# Mutations in a minibinder against UPF0102 protein EBU82_01130

The target is UPF0102 protein EBU82_01130 from Bacteroidota.

Target sequence: MLETGKWGEQQAADFLTDKGYTILTRNYRHQKAEIDLIAQSGNWIIAVEVKTRTGKQMEDPFRAITKTKQRLLIKAINEYVRSWPSPVEVRMDAISIVHHQNEVFIQHIEDAFPAF

Starting binder sequence: MARRRRRSRRRRRRLRKVTFIFYTRGPGGGKKKKKKKSQVEALLSDEEVALLRKLMESLPPDEFFKFMKELIAALAAQ

Predicted complex (target, then binder):
């Protein structure tokens, strides 16, 4: 399943790049939180959670997130932007990917949960 | 505050921008994916997003793909 997650992150990164985003970093960790992708679009710095399904199991990026984990993710992205040279907006997105046989579906939800 | 407090509308519904992409990988088995068949953006309510996620989690992949192809076609026809 680690291979599926790595493939999914690459698909998400490619999708975001095709959409005009710049991928700034991957698997950013701060304390106990890990952000799958951090991307930039204009004045937005965006933490992206990626979930991939290649079988019957798929985890909703939001469903497993407790209030505590959500606050840790917010703290991580805020730490990431702390040294940014100018004011930026922060956003939390979710990307869900379903891969079956030779077909791929991607869903990108902007502003999937609050960044503050 | 207790008089005409708008308690029943303490928050408004929000719409989220959602992008859907569906594509088929070419005969090369992923060496160079061919192309996306369709891409659609929509503004969806929290309830609509929750429904799509539930379907994505619960439907067999073939049924989910069939559903999403129809949905994307309908959205693109608007």
């Amino acid at each position: 399943m680690l291979e599926t997650g790595k493939w999914g992150e690459q698909q998400a990164a490619d999708f975001l790049t095709d959409k005009g985003y710049t991928i700034l970093t991957r698997n950013y960790r701060h304390q106990k939180a890990e952000i799958d992708l951090i991307a930039q679009s204009g004045n937005w710095i965006i933490a992206v959670e990626v979930k991939t399904r290649t079988g019957k199991q798929m985890e909703d990026p939001f469903r497993a997130i407790t209030k505590t984990k959500q606050r840790l993710l917010i703290k991580a992205i805020n730490e990431y932007v702390r040294s940014w040279p100018s004011p930026v907006e922060v956003r939390m997105d979710a990307i869900s990917i379903v891969h079956h046989q030779n077909e791929v579906f991607i869903q990108h939800i902007e502003d999937a949960f609050p960044a503050f | 505050m207790a008089r005409r407090r708008r308690r029943s509308r303490r928050r408004r519904r929000r719409l989220r921008k959602v992008t859907f992409i569906f594509y088929t990988r070419g005969p090369g088995g992923g060496k160079k994916k061919k192309k996306k068949k369709s891409q659609v953006e929509a503004l969806l309510s929290d309830e609509e997003v929750a429904l799509l996620r539930k379907l994505m989690e619960s439907l067999p992949p073939d049924e989910f793909f069939k559903f999403m192809k129809e949905l994307i076609a309908a959205l693109a026809a608007q």

All structures and changes in binding are computational predictions, and none has been checked by experiment.

## Trial 1

The predicted affinity of Val18Met + Tyr23Trp + Phe65Asn comes out far behind the starting design, which remains the reference. On the binder's first strand, Met18 preserves packing on target Gln107 and Ile109, but Trp23 lacks tyrosine's hydrogen bond to target Gln11. In the second helix, small, polar Asn65 only grazes target Val98, His100, Glu103 and Phe105, where phenylalanine packed. Either loss could contribute.

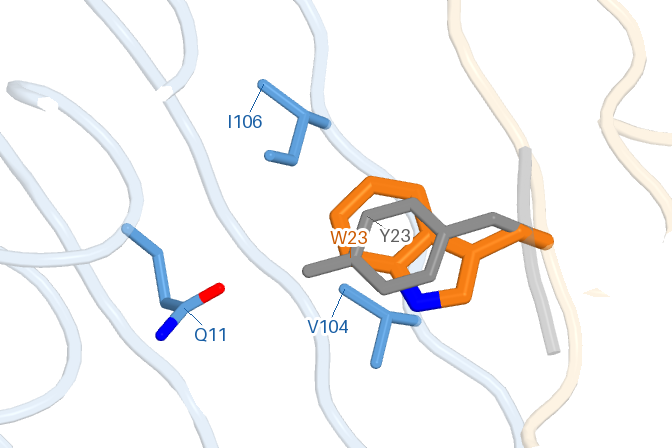
Tyr23Trp near target Gln11, Val104 and Ile106, with the old side chain gray, the new one orange and target residues blue. Dashes in these pictures mark polar contacts in a single prediction; the description keeps to bonds found in a majority of the models.

## Trial 2

For Arg16Glu + Ile72Leu, computed binding worsens. Glu16, on the first strand, still rests against target Ile109 but cannot donate arginine's hydrogen bond to the target's Ala112 backbone. Its charge may also be unwelcome near target Glu110 and Asp111. In the second helix, Leu72 gives up a marginal contact with target Phe105.

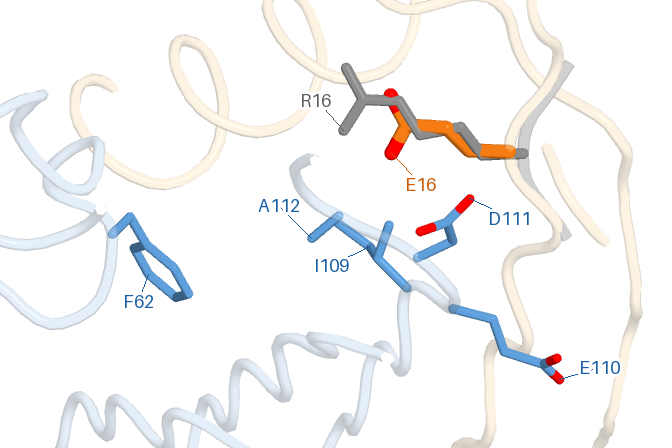
Arg16Glu with target Ile109, Glu110, Asp111 and Ala112.

## Trial 3

With Arg16Trp + Ile21Met + Lys32Ser, predicted affinity rises, and this variant becomes the reference. Trp16 trades packing on target Ile109 and a hydrogen bond to target Ala112 for packing on that alanine. Further along the strand, flexible Met21 retains the backbone pairing with target Ile106 and packs on it as well as on target Phe15. Loop position 32 has no lasting contact either way. Better nonpolar packing is a plausible cause, though no mutation is isolated.

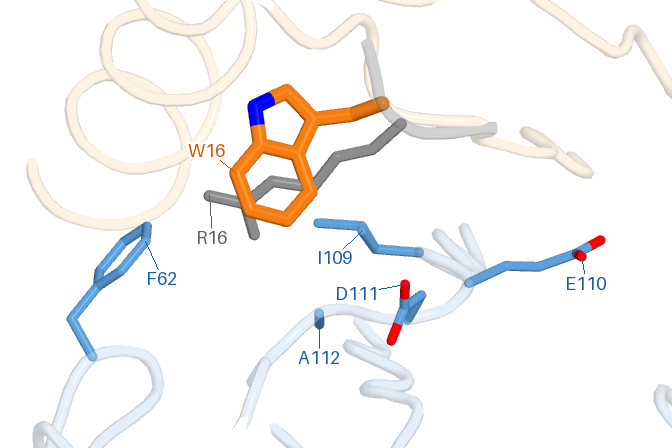
Arg16Trp with target Ile109, Glu110, Asp111 and Ala112.

## Trial 4

The Thr19Val + Phe20Met variant comes out far behind the reference in predicted affinity. It cannot be placed reliably on the target, so its contacts are unknown. In the reference strand, Thr19 hydrogen-bonds to target Lys19 and Phe20 lies against target Phe105 and Gln107. Valine lacks the hydroxyl and methionine the flat ring, and either omission might matter.

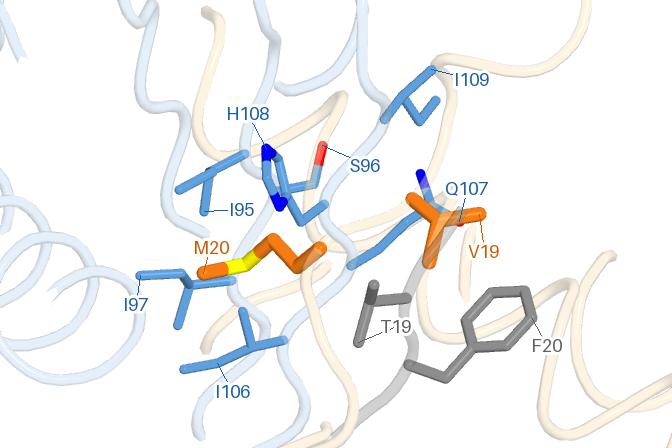
Thr19Val + Phe20Met, laid onto the earlier design's pose, near target Ile106, Gln107, His108 and Ile109.

## Trial 5

For Arg25His + Asp62Gln, modelled binding holds, and the reference is unchanged. In the loop after the first strand, His25 keeps the backbone pairing with target Asn102, exchanging packing on target Val104 for packing on Asn102 and a hydrogen bond to target His99. Position 62, in the second helix, only brushes target His100 with either residue. Both sites appear tolerant.

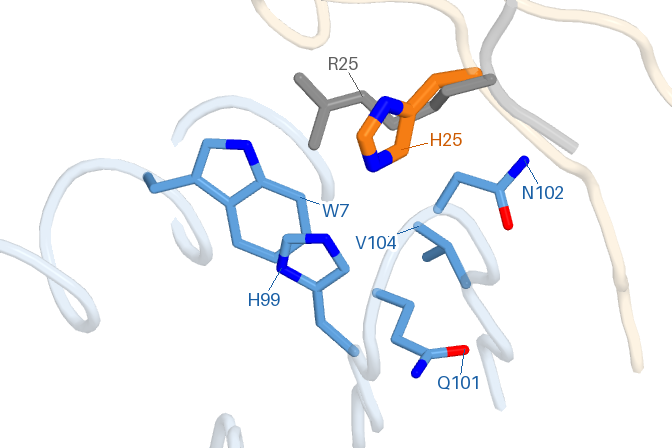
Arg25His with target His99, Asn102 and Val104.

## Trial 6

With Arg12Ile + Tyr23Glu + Pro61Glu, predicted affinity falls. Glu23 keeps its backbone pairing with target Val104 but loses both the packing there and the hydrogen bond to target Gln11. Glu61, at the start of the second helix, gains a salt bridge to target Arg53, while loop position 12 stays clear of the interface. The new ion pair apparently fails to offset the losses, which include the tyrosine ring.

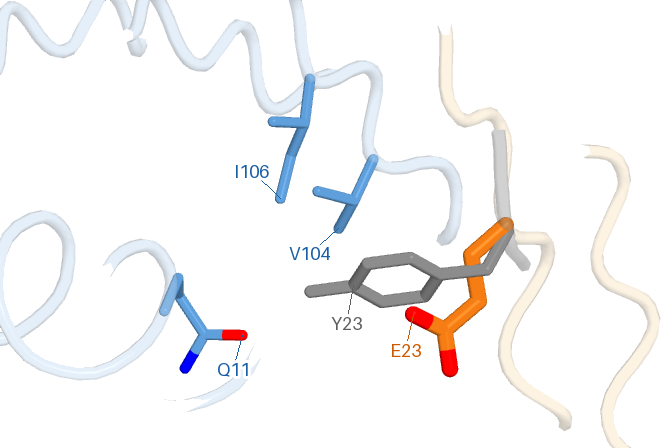
Tyr23Glu with target Gln11, Val104 and Ile106.

## Trial 7

The computed affinity of Arg7Ile + Val18Trp comes out far behind the reference, and no dependable binding pose emerges. Loop residue Arg7 has no stable target contact, whereas strand residue Val18 sits against target Ile109. Valine is compact and favors strands, so replacing it with a bulky indole is the likelier cause.

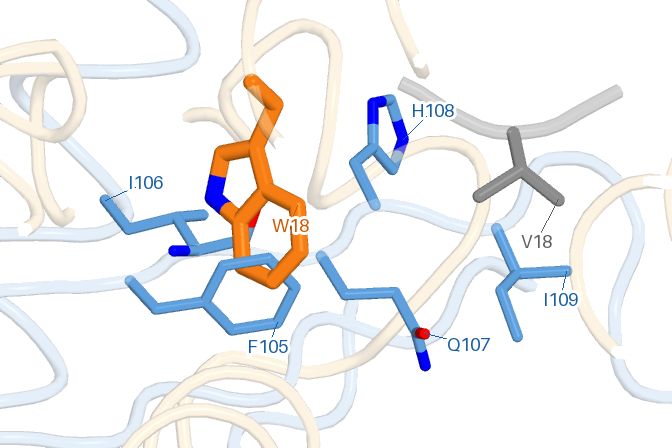
Val18Trp, laid onto the earlier design's pose, near target Gln107, His108 and Ile109.

## Trial 8

For Thr24Ser + Met56Lys + Pro61Asp, predicted binding worsens. Met56, in the first helix, packs on target Ser96, Val98 and Gln107 and hydrogen-bonds through its backbone to target Arg53. Lys56 instead leans on that arginine and hydrogen-bonds to target Ser96 and the Glu59 backbone. Asp61 forms a salt bridge with target Arg53, and strand position 24 remains peripheral. The added polar contacts may be poor compensation for methionine's packing.

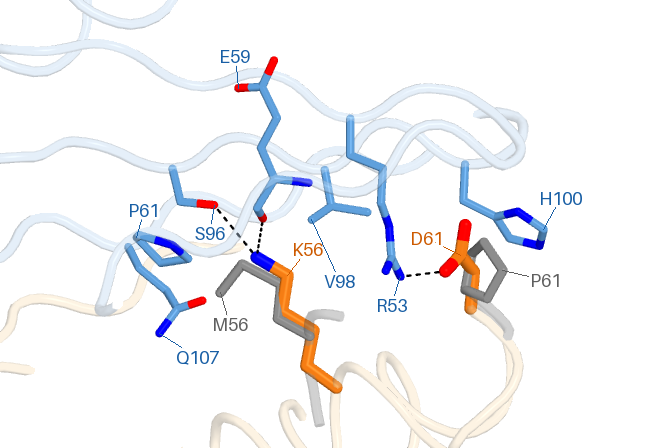
Met56Lys + Pro61Asp with target Arg53, Glu59, Ser96, Val98 and His100.

## Trial 9

With Arg6Lys + Phe20Leu, predicted affinity stays about where it was, and neither mutation is retained. Loop position 6 makes no persistent target contact. Leu20 packs on target Phe105 and Gln107 just as phenylalanine does, suggesting that a suitably shaped hydrophobic side chain suffices without a ring.

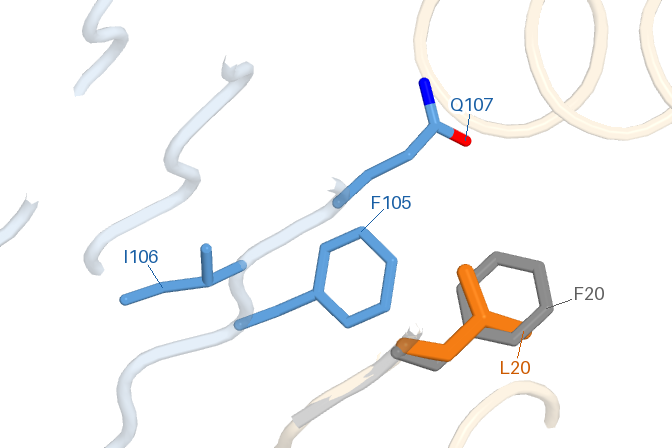
Phe20Leu with target Phe105, Ile106 and Gln107.

## Trial 10

Set against the reference, Phe20Ser + Pro61Tyr comes out behind in predicted affinity. Short Ser20 still meets target Phe105 but no longer reaches Gln107. Tyr61 leaves target Arg53 and spreads over target Thr54, Gly55, Met58, Val98 and His100, while binder Phe65 loses its packing on that histidine. Both an underfilled position 20 and crowding around position 61 are possible causes.

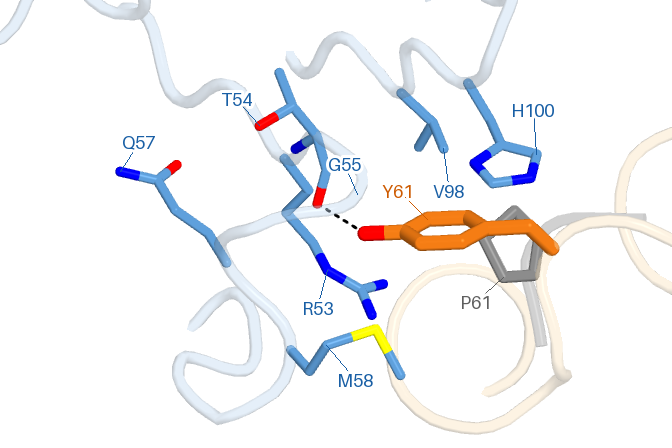
Pro61Tyr with target Arg53, Thr54, Gly55, Met58, Val98 and His100.

## Trial 11

For Arg6Lys + Thr19Arg + Glu57Leu, computed binding worsens. Arg19 preserves packing on target Phe15 and backbone pairing with target His108, but replaces the hydrogen bond to target Lys19 with a close approach of like charges. In the first helix, position 57 moves from target Phe62 to Met58 and Asp60. Lys6 again makes no contact. Like the earlier valine, arginine removes the hydroxyl at position 19, which may explain the decline.

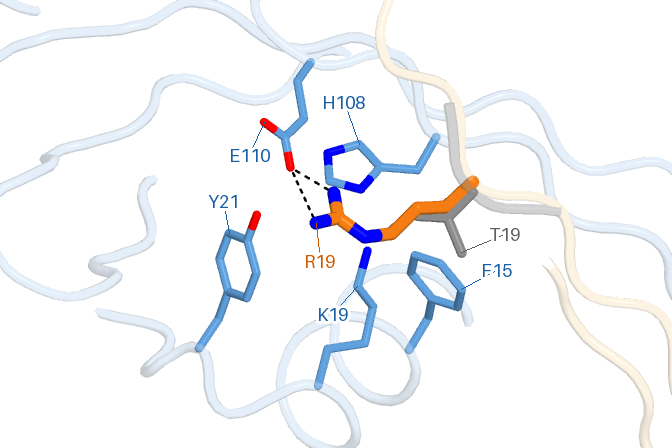
Thr19Arg with target Phe15, Lys19 and His108.

## Trial 12

With Thr24Asp + Leu52Ile, predicted affinity rises, and the variant becomes the reference. The mutated residues' own contacts do not explain this: Asp24 lies near the like charge of target Glu103, and Ile52, in the first helix, only skims target Gln107, as leucine did. The benefit may be indirect. Binder Tyr23 now packs on target Ile106, and binder Lys34 gains a hydrogen bond to target Gln11 and a salt bridge to target Asp14, although binder Phe22 leaves target Glu103.

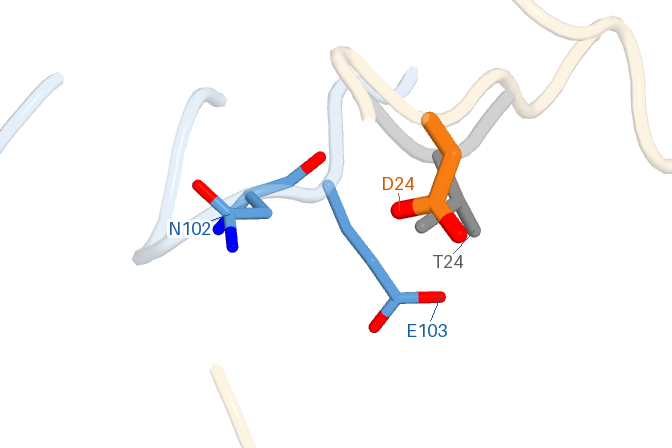
Thr24Asp with target Asn102 and Glu103.

## Trial 13

The predicted affinity of Ser58Ala + Asp62Ser comes out even with the reference, which stands. Position 58, in the first helix, has no sustained target contact, and Ser62 stays at the fringe of target His100. Binder Trp16 loses contact with target Pro114 without evident cost.

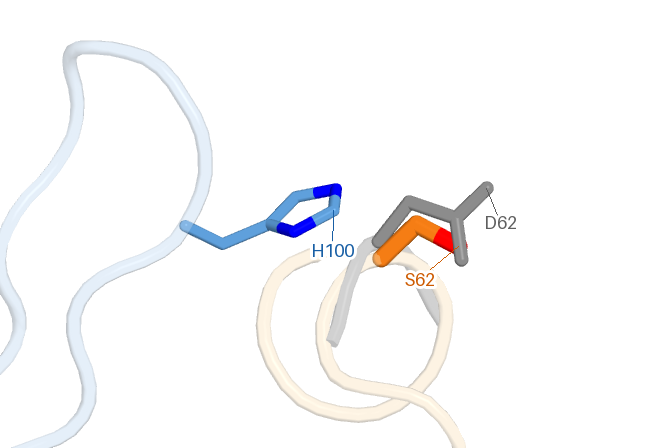
Asp62Ser with target His100.

## Trial 14

For Met56Arg + Lys69Arg, modelled binding holds, and the reference is kept. Unlike the earlier lysine, Arg56 preserves the backbone hydrogen bond to target Arg53 and packing on target Ser96 and Val98, and it hydrogen-bonds to target Gln107. Arg69, in the second helix, maintains the salt bridge to target Glu103. Position 56 thus seems to accept a charge if the packing survives.

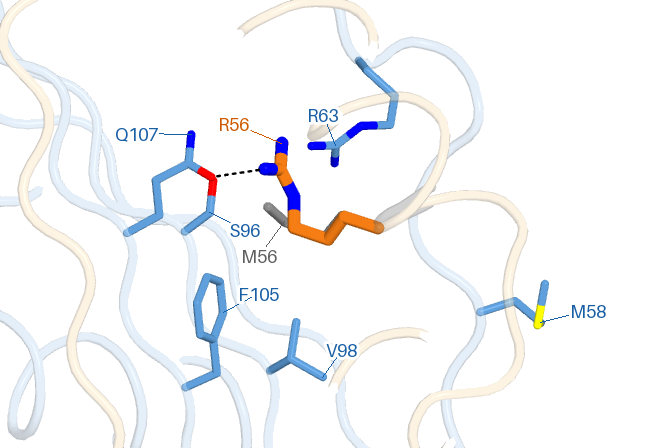
Met56Arg with target Ser96, Val98 and Gln107.

## Trial 15

With Glu41Ile + Pro61Asn + Lys69Val, predicted affinity falls sharply. Ile41, on the second strand, removes a like-charge approach to target Glu110, but Val69 abolishes the salt bridge to target Glu103. The binder shifts, and Asn61 meets target Lys56 and Gln57 instead of Arg53 and His100. Binder Trp16 and Met56 also lose some packing, so the damage appears to extend beyond the mutated sites.

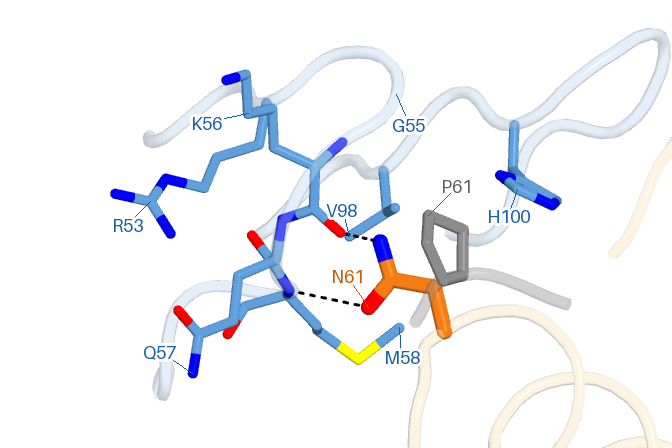
Pro61Asn with target Arg53, Lys56, Gln57 and His100.

## Trial 16

The computed affinity of Tyr23Val + Met56Tyr + Lys69Tyr comes out behind the reference. Val23 keeps only its backbone pairing, losing the hydrogen bond to target Gln11 and packing on target Val104 and Ile106. Tyr56 rests on target Met58 and Val98 but abandons Arg53, Ser96 and Gln107. Tyr69 packs on and hydrogen-bonds to target Glu103 in place of the salt bridge. Any of these changes could contribute.

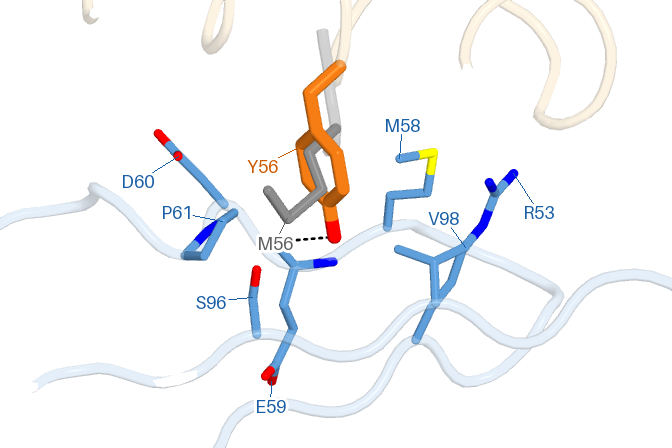
Met56Tyr with target Arg53, Met58, Ser96 and Val98.

## Trial 17

For Arg25Val + Pro61Asn, predicted binding holds, and neither mutation is adopted. Val25 preserves backbone pairing with target Asn102 and packing on target Val104. Here Asn61 hydrogen-bonds to target Arg53 and the Gly55 backbone while packing on target Val98 and His100. Asparagine can therefore be accommodated, suggesting that the large drop in trial 15 involves the mutations at position 41 or 69.

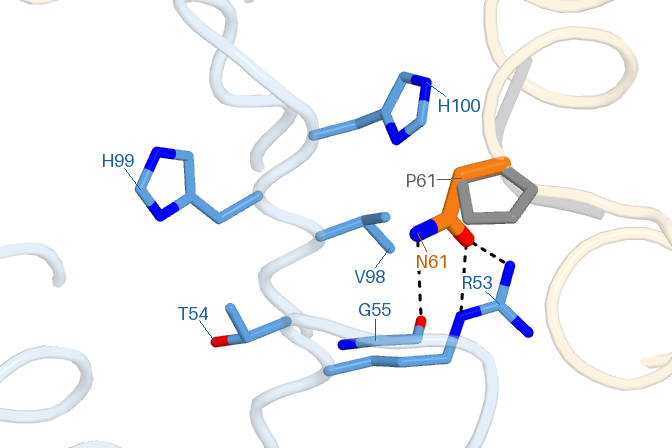
Pro61Asn with target Arg53, Gly55, Val98 and His100.

## Trial 18

With Arg25Phe + Arg53Asn, predicted affinity stays about where it was, and the reference is unchanged. Phe25 keeps its backbone pairing and adds packing on target Trp7 and His99. In the first helix, binder Asn53 hydrogen-bonds to target Gln107, giving up arginine's contacts with target Ala115 and Phe116, and binder Trp16 loses packing on target Pro114 and Ala115. These gains and losses may cancel.

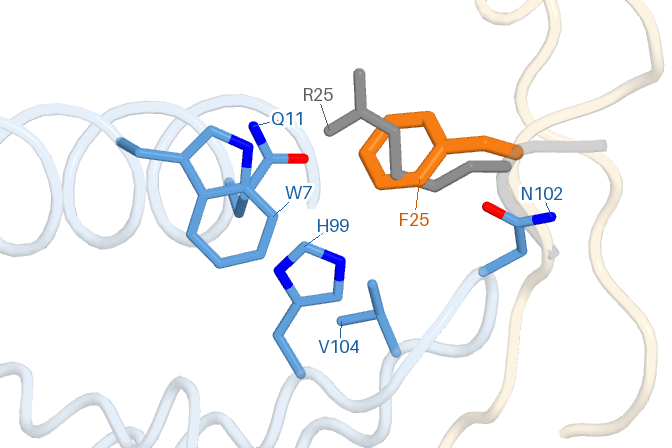
Arg25Phe with target Trp7, His99, Asn102 and Val104.

## Final design and what the target favors

The best design is that of trial 12, carrying Arg16Trp + Ile21Met + Thr24Asp + Lys32Ser + Leu52Ile. It is predicted to bind far better than the starting design, with a confidently modelled interface.

Final binder sequence: MARRRRRSRRRRRRLWKVTFMFYDRGPGGGKSKKKKKSQVEALLSDEEVALIRKLMESLPPDEFFKFMKELIAALAAQ

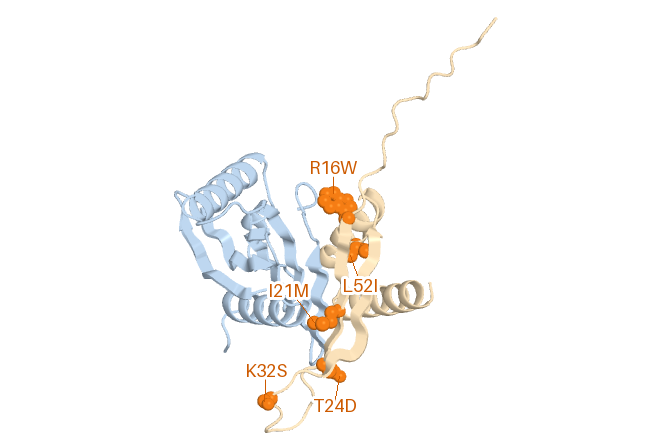
The final complex, with the target pale blue, the binder pale orange and side chains that differ from the start as orange spheres.

The predictions favor a binder strand whose backbone pairs along target Asn102 to Glu110. On that strand, they favor compact valine at position 18, threonine's hydroxyl at 19 facing target Lys19, and phenylalanine or leucine at 20 against target Phe105. Tyrosine at 23 combines packing with a hydrogen bond to target Gln11, which every replacement loses. Trp16 and Met21 supply nonpolar packing and enter together, while the gain accompanying Asp24 and Ile52 lacks a direct explanation.

On the binder's helices, the predictions favor methionine or arginine at 56 across target Ser96 and Val98, proline or a suitably placed asparagine at 61, phenylalanine at 65 over target Val98 and Phe105, and a positive charge at 69 for target Glu103. Binder positions 25 and 62 appear permissive.

The changes to avoid, inferred from combined mutations, are an acid at binder position 16, bulk at 18, loss of the hydroxyl at 19, small polar residues at 20 or 65, and replacement of Tyr23. Adding an acid at 61 to pair with target Arg53 does not rescue predicted binding when packing is lost elsewhere.